# Nanobody contacts with D,D-heptose 1,7-bisphosphate phosphatase

The site on this D,D-heptose 1,7-bisphosphate phosphatase, from an unclassified Planctomycetota bacterium, poses a problem of mixed chemistry. Nonpolar side chains lie among arginines, histidines and carboxylates, so a binder must cover greasy surface without stranding charged groups away from water. All structures and binding effects here are model predictions, untested by experiment.

Target sequence: MIDPRADGRLAHLPSHLKLALLDRDGTILDETGYLVDPKRVVLLPGAARAVARLNAAGVPVAVVTNQSAIARGMLDEAGLERIHSRLADELAHEEAHVDLWLFAPYHPDHCEPDPKEAERRKPGAGMLREALEHFGVAAGDAVTIGDSDRDLVAGERAGVASLLVLTGKGASELERAQARLGHDPACARDLAEAVELALAAGR

Starting nanobody: QVQLQESGGGLVQAGGSLRLSCAASGNINDKILMGWYRQAPGKEREFVAGIVQDSTYYADSVKGRFTISRDNAKNTVYLQMNSLKPEDTAVYYCAAFHQSSDLDYWGQGTQVTVSS

Co-folded model of the target and the binder:
Amino acid sequence: MIDPRADGRLAHLPSHLKLALLDRDGTILDETGYLVDPKRVVLLPGAARAVARLNAAGVPVAVVTNQSAIARGMLDEAGLERIHSRLADELAHEEAHVDLWLFAPYHPDHCEPDPKEAERRKPGAGMLREALEHFGVAAGDAVTIGDSDRDLVAGERAGVASLLVLTGKGASELERAQARLGHDPACARDLAEAVELALAAGR
Amino acid sequence: QVQLQESGGGLVQAGGSLRLSCAASGNINDKILMGWYRQAPGKEREFVAGIVQDSTYYADSVKGRFTISRDNAKNTVYLQMNSLKPEDTAVYYCAAFHQSSDLDYWGQGTQVTVSS
């Protein structure tokens, strides 16, 4: 069986994955724009199975998501908590769980300037660093997976290997990601494939 | 690209009503967050009301007095403002937000003046 890291684009994947940092929208959830209603939570096909795969491998799972609807006045933290409770219930139907939920409510055009909150919002690395500290995991032992160039740049800034999924915005973001990174990003069709690549790299 | 054009502002006495309209053109769908913001002289711009799909949201200061609605066939968002107070005096801006591109689009604003 060929080690995925032998592919040059995948050489950065950790040899022993110890933490998965997952984007929410377009990666775990079907992309709906601004999700503000828990009844509109819809998992992408295969997403719960992918999370369960990480759980079974003993890899902690953190969700790291930009949630600027809060800054825009259209969602509060209690509302986001209800959305994530519904998402946790949907994952549990597939015997999957998330170990840590992180969000960035800040947006520079809707909030007083706050350098710490700006660093928290992707493509800033603040949420990724918080998750690494929480689990006691070195950046080289983690992977971040998302559907946007912001996810990849946040990974680069945190020293965390990244994979772009082509669900959600991923297919349309590929050219922009190439431009911002200065190289071709590592890609997977969906979260399930991304998880298999990340787990296989350690074998 | 999205372009936004507000209309319906003006001078009104306290207790009166106005209806603002925001006509949107360009790449618009019902998943885009649209809303109204206002800025009084010397104050920060603040959220007034927003709509995405069928969900509506209001700032506490206008709840029960203002109603946001959308006509998808006309790509137009409305703000019905009732029981107006002098404190509602501001420039009102229509906004459209694309979560995926993180781009914000703003109209030029329309003045609402509420006299006592």

Residues are numbered sequentially along each chain, not by an antibody scheme. Mutations are always in the nanobody, and each design is compared with the baseline, the best design up to that point.

## The three CDR loops

The first design changes Lys31 to Tyr in CDR1 and Asp102 to Glu in CDR3. Lys31 grazes target Glu31, Thr32 and Tyr34, while Asp102 hydrogen-bonds to target His107 and forms a salt bridge with Arg121. The variant is predicted to be a weaker binder. No reliable pose emerges. The longer glutamate may misplace its charge, but the bulky tyrosine could equally be responsible.

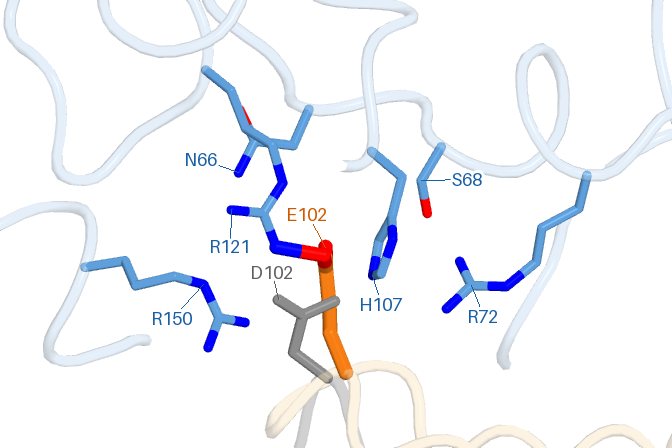
Asp102 to Glu near target Arg72, His107 and Arg121, with the old side chain gray, the new one orange and target residues blue. Only one of the repeated predictions is pictured each time, with dashes for its possible hydrogen bonds; the text goes by what most predictions agree on, which may be fewer bonds.

In CDR2, Gly50 to Ser is paired with Tyr57 to Phe. Gly50 lies at the edge of target Met74, and Tyr57 rests on Val36 and Met74. This pair underperforms the baseline in the prediction. Its placement is also uncertain, so the effects of adding one hydroxyl and removing another cannot be separated.

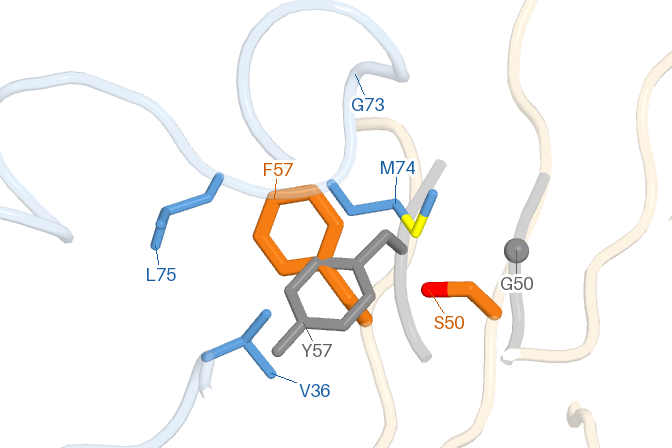
Tyr57 to Phe and Gly50 to Ser, with target Val36, Gly73 and Met74.

Gly50 to Ala alone adds a methyl group at the same marginal contact with target Met74. Predicted binding stays about where it was. Alanine still only brushes the methionine, suggesting room for a methyl but little to gain from it. The baseline keeps glycine.

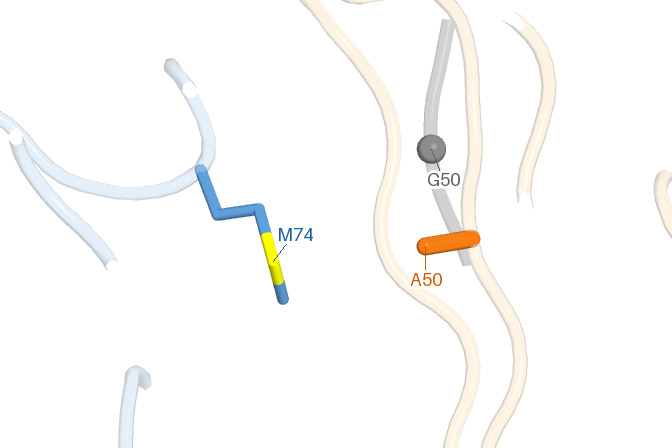
Gly50 to Ala beside target Met74.

Phe97 to Ile replaces a CDR3 ring that sits against target Tyr34, Arg72 and His110. The computed strength of binding is essentially unchanged. Isoleucine loses His110 but keeps the other contacts, so aromaticity appears dispensable. Phenylalanine stays.

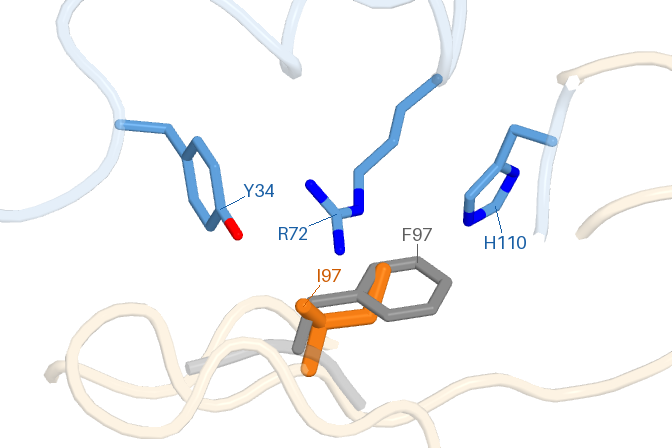
Phe97 to Ile among target Tyr34, Arg72 and His110.

## CDR2 and the polar stretch of CDR3

Ser55 to Leu enlarges a CDR2 residue that scarcely reaches target Val36. The variant behaves as an improved binder in the model and becomes the baseline. Leu55 lies against target Arg40, and binder Tyr57 gains a hydrogen bond to the backbone of target Tyr34. The hydrocarbon stem of arginine probably offers packing surface that serine is too short to use.

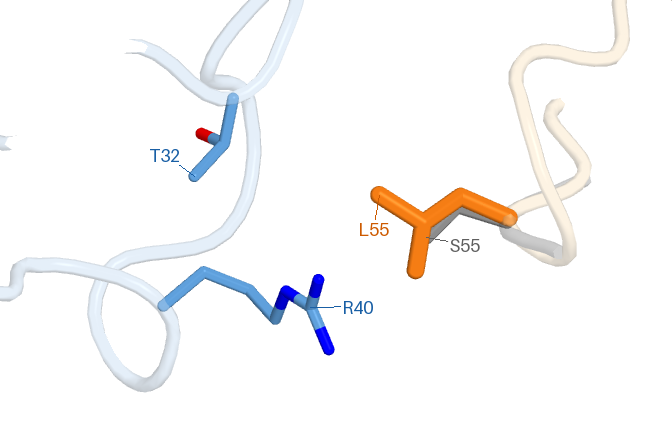
Ser55 to Leu with target Thr32 and Arg40, the old binder laid onto the new pose.

The next design combines Leu55 to Phe, at that Arg40 contact, with Ser100 to Asn in CDR3. In this baseline, the Ser100 backbone hydrogen-bonds to target Arg176. The pair is predicted to match the baseline, which is retained. Phe55 still covers Arg40, while Asn100 rests on target Lys169 instead. Position 55 seems to accept either large nonpolar side chain.

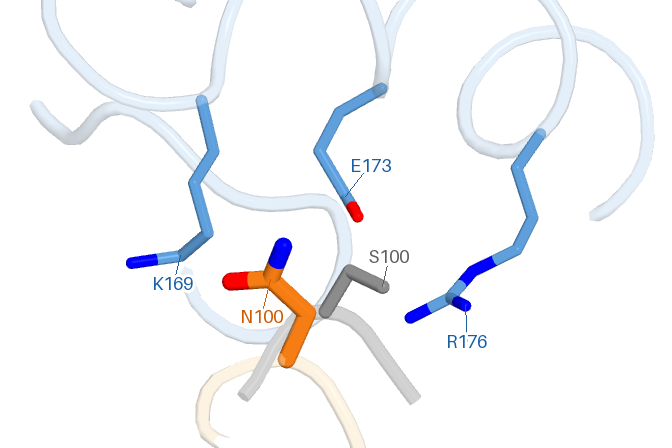
Ser100 to Asn near target Lys169, Glu173 and Arg176.

Asp104 to Leu removes a CDR3 carboxylate that pairs with target Arg72 and hydrogen-bonds to His110, but also lies near the like-charged Asp109. The mutation shifts predicted binding unfavorably. Leucine only packs against His110, and binder Ser100 and Trp106 lose their contacts with target Arg176 and His110, respectively. The polar bonds apparently outweigh any repulsion from Asp109.

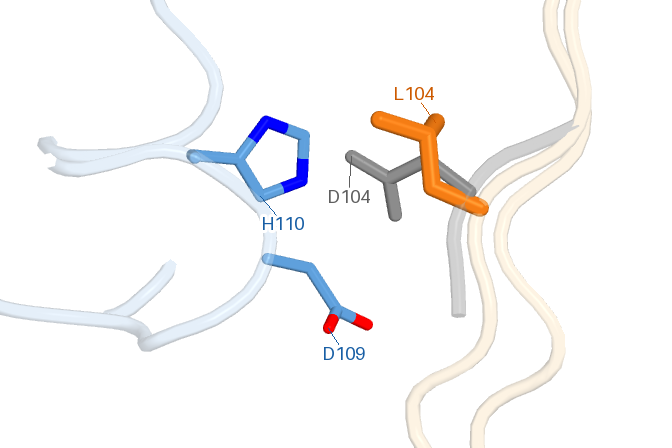
Asp104 to Leu with target Asp109 and His110, the old binder laid onto the new pose.

Ile32 to Asp in CDR1 accompanies Tyr57 to Leu. Ile32 has no stable target contact, whereas Tyr57 covers target Val36 and Met74 and bonds to the Tyr34 backbone. Modelled binding strengthens, and both mutations are carried forward. Asp32 makes no lasting contact either, and Leu57 keeps only Val36, but binder Phe97 now reaches target Met74 and binder Gln99 hydrogen-bonds to target Glu31. The gain may come from this resettling and cannot be assigned to either mutation.

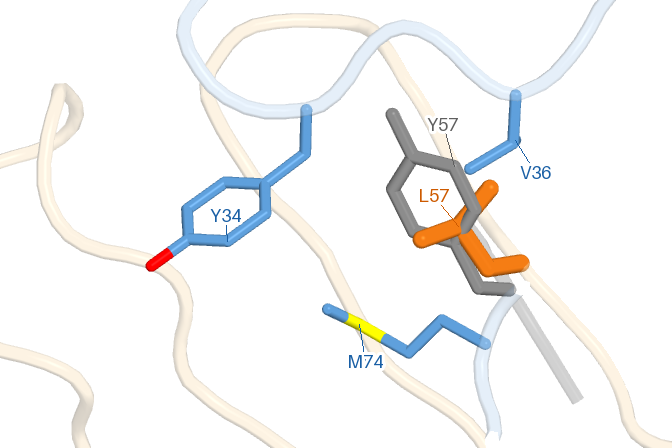
Tyr57 to Leu beside target Tyr34, Val36 and Met74.

Ser100 to Gln and Asp104 to Tyr together alter the residues that bond to target Arg176 and to Arg72 and His110, respectively. The variant is predicted to be a severely compromised binder. It has no dependable pose. Loss of the Asp104 charge is a plausible cause, consistent with the leucine result, although Gln100 may contribute.

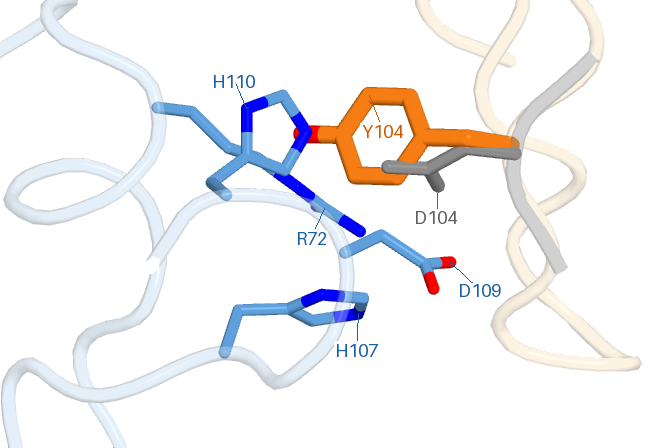
Asp104 to Tyr near target Arg72, His107, Asp109 and His110, the variant laid onto the earlier design's pose.

## Around target Tyr34 and Met74

Leu33 to Gln places an amide at the CDR1 position that lies against target Tyr34 and Met74. The design falls below the baseline in the prediction. Glutamine keeps the same neighbors, so the likely cost is chemical: a polar group gives up water for a largely nonpolar environment.

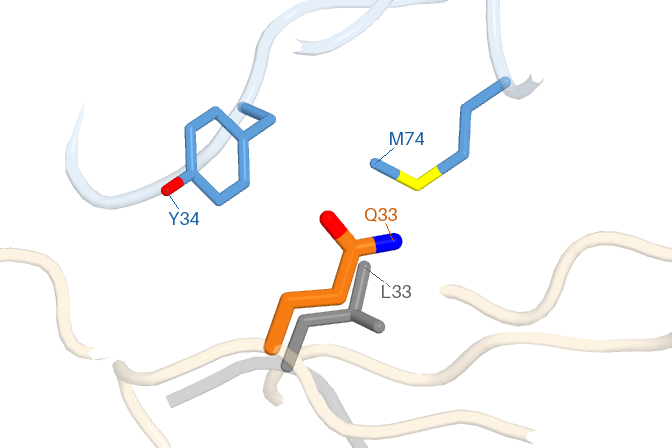
Leu33 to Gln against target Tyr34 and Met74.

Leu55 to Pro and Leu57 to His replace the CDR2 leucines on target Arg40 and Val36, respectively. Together they shift computed binding sharply for the worse. Pro55 leaves Arg40 and only skims target Val36 and Asp37, while His57 moves to Met74. Lost nonpolar packing and proline's constraint on the backbone are both possible causes.

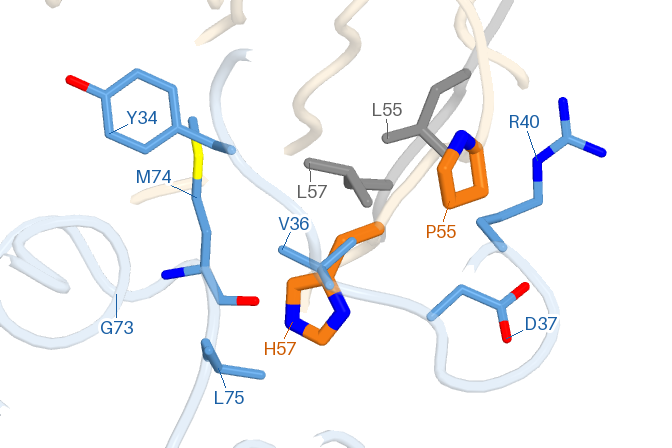
Leu57 to His and Leu55 to Pro, with target Val36, Asp37, Arg40 and Met74.

Phe97 to Ala truncates the side chain now contacting target Tyr34, Arg72, Met74 and His110. Predicted binding weakens. Alanine hardly reaches Tyr34 and Arg72, and new contacts elsewhere, including binder Arg45 with the backbone of target Asp109, do not compensate. Since isoleucine is tolerated, this position probably needs nonpolar bulk.

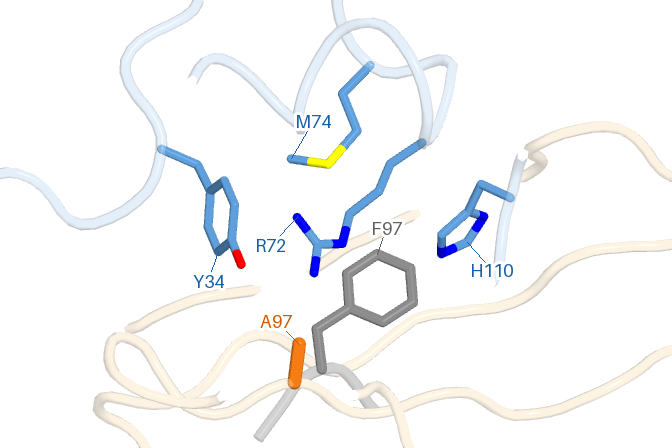
Phe97 to Ala among target Tyr34, Arg72, Met74 and His110.

## CDR3 and its CDR1 neighbors

Ser100 to Val changes the residue whose backbone bonds to target Arg176. The model treats this variant as a better binder, and it becomes the baseline. The backbone hydrogen bond now goes to target Arg150. Branched valine may favor a suitable loop shape, though the contacts do not establish this.

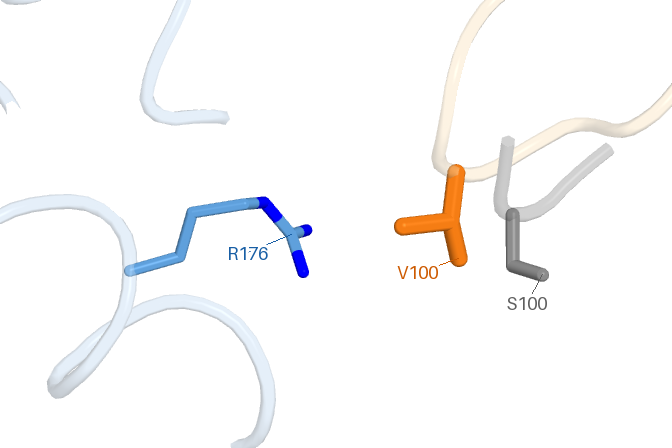
Ser100 to Val with target Arg176.

His98 to Leu alters a CDR3 residue with no persistent target contact. It is predicted to underperform the baseline. Leucine makes no steady contact either, so the interface does not explain the loss.

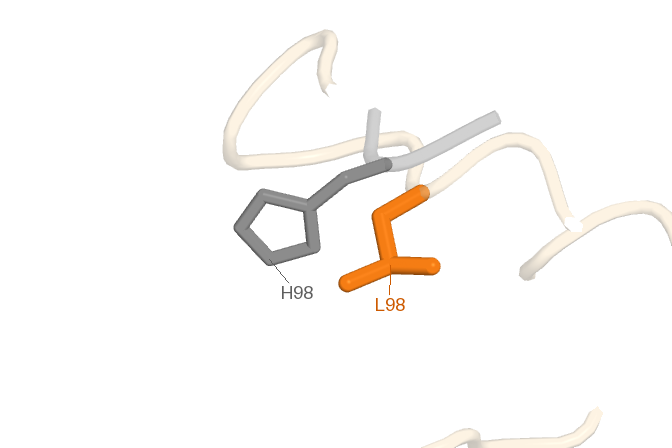
His98 to Leu, with no target residue close enough to be drawn.

Leu33 to Met is combined with Gln99 to Ala. Leu33 sits on target Tyr34 and Met74, and in this baseline Gln99 leans on target Lys169. The pair causes a large unfavorable shift in predicted binding. Met33 keeps leucine's partners, Ala99 lies on target Gly33 and Tyr34, and binder Asp104 loses its packing against target Asp109. These changes do not clearly account for so large a drop.

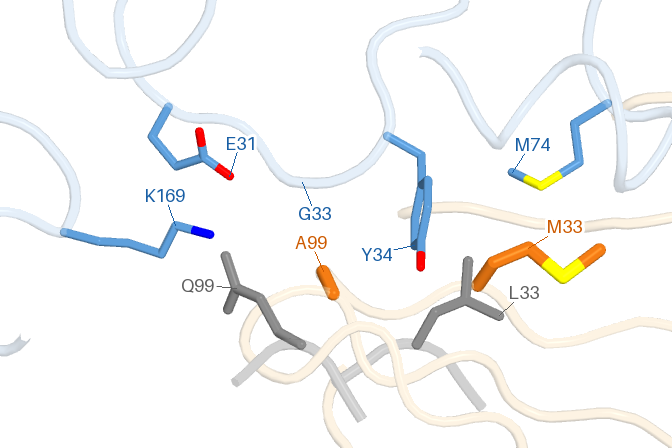
Leu33 to Met and Gln99 to Ala, with target Gly33, Tyr34, Met74 and Lys169.

Leu33 to Met, at the same Tyr34 and Met74 contact, is next paired with Lys31 to Ile, where the lysine now has no steady partner. Computed binding grows stronger, and both mutations enter the baseline. Met33 retains its contacts and Ile31 makes no stable ones, but binder Asp32 now settles on target Gly33 and Tyr34. CDR1 may fit more closely, although neither mutation is tested alone.

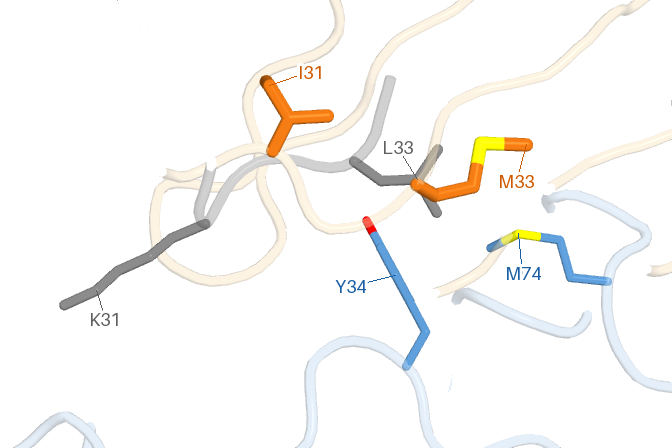
Leu33 to Met and Lys31 to Ile, with target Tyr34 and Met74.

Gln99 to Ala is then combined with Leu103 to Glu. Gln99 now rests on target Gly33 and Tyr34 and bonds to the Tyr34 backbone, while Leu103 has no regular contact. The variant is predicted to be equivalent to the baseline, which stands. Ala99 keeps the packing without the hydrogen bond, and Glu103 finds no steady partner. Met33 and Ala99 coexist here without a net penalty, so their earlier cost seems to depend on the surrounding sequence.

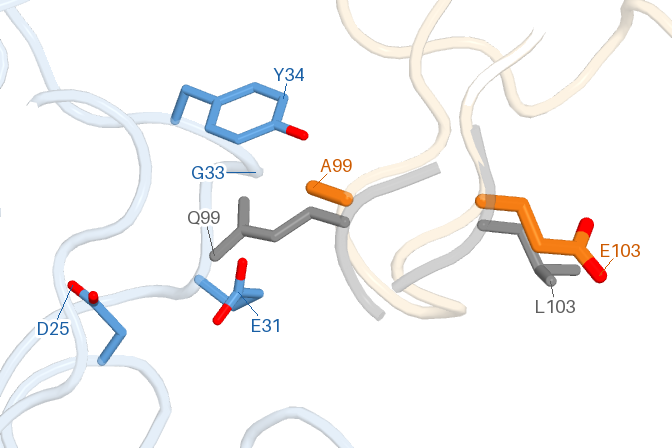
Gln99 to Ala and Leu103 to Glu, with target Glu31, Gly33 and Tyr34.

His98 to Leu is applied to this baseline, in which the histidine lightly touches target Tyr34. The design roughly matches the baseline in the prediction and is not adopted. Leucine makes the same faint contact. The contacts do not explain why this mutation is costly in one background and neutral in another.

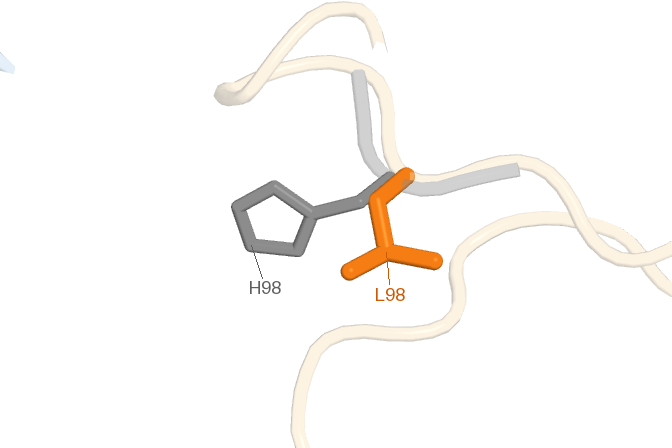
His98 to Leu in the later baseline, with no target residue near enough to be shown.

## The whole interface

The best design carries Ile31, Asp32, Met33, Leu55, Leu57 and Val100. It is predicted to bind far better than the starting nanobody, with a confidently modelled interface.

Final nanobody: QVQLQESGGGLVQAGGSLRLSCAASGNINDIDMMGWYRQAPGKEREFVAGIVQDLTLYADSVKGRFTISRDNAKNTVYLQMNSLKPEDTAVYYCAAFHQVSDLDYWGQGTQVTVSS

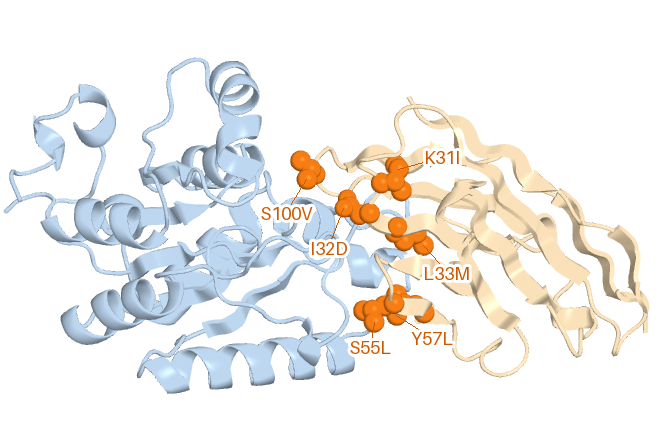
The final complex, with the target pale blue, the binder pale orange and side chains that differ from the start as orange spheres.

The predictions favor nonpolar cover over target Tyr34, Val36 and Met74. Binder position 33 suits methionine or leucine, position 57 accommodates leucine, and position 97 needs the bulk of phenylalanine or isoleucine. At the margins, they favor a large hydrophobe at position 55 against target Arg40 and valine at position 100, which finally rests on target Lys169.

The charged side of the site appears to want short carboxylates. Binder Asp104 pairs with target Arg72 and hydrogen-bonds to His110. Binder Asp102 engages target Arg72, Arg121 and His107, although its contribution is never isolated. The framework adds contacts through binder Tyr37, Arg45, Phe47 and Trp106, none of which is varied.

The predictions argue against removing the charge at position 104, shrinking position 97 to alanine, placing an amide at position 33, or combining Pro55 with His57. Effects at positions 98 and 99 appear to depend on context, so mutations there are best re-evaluated in each new background.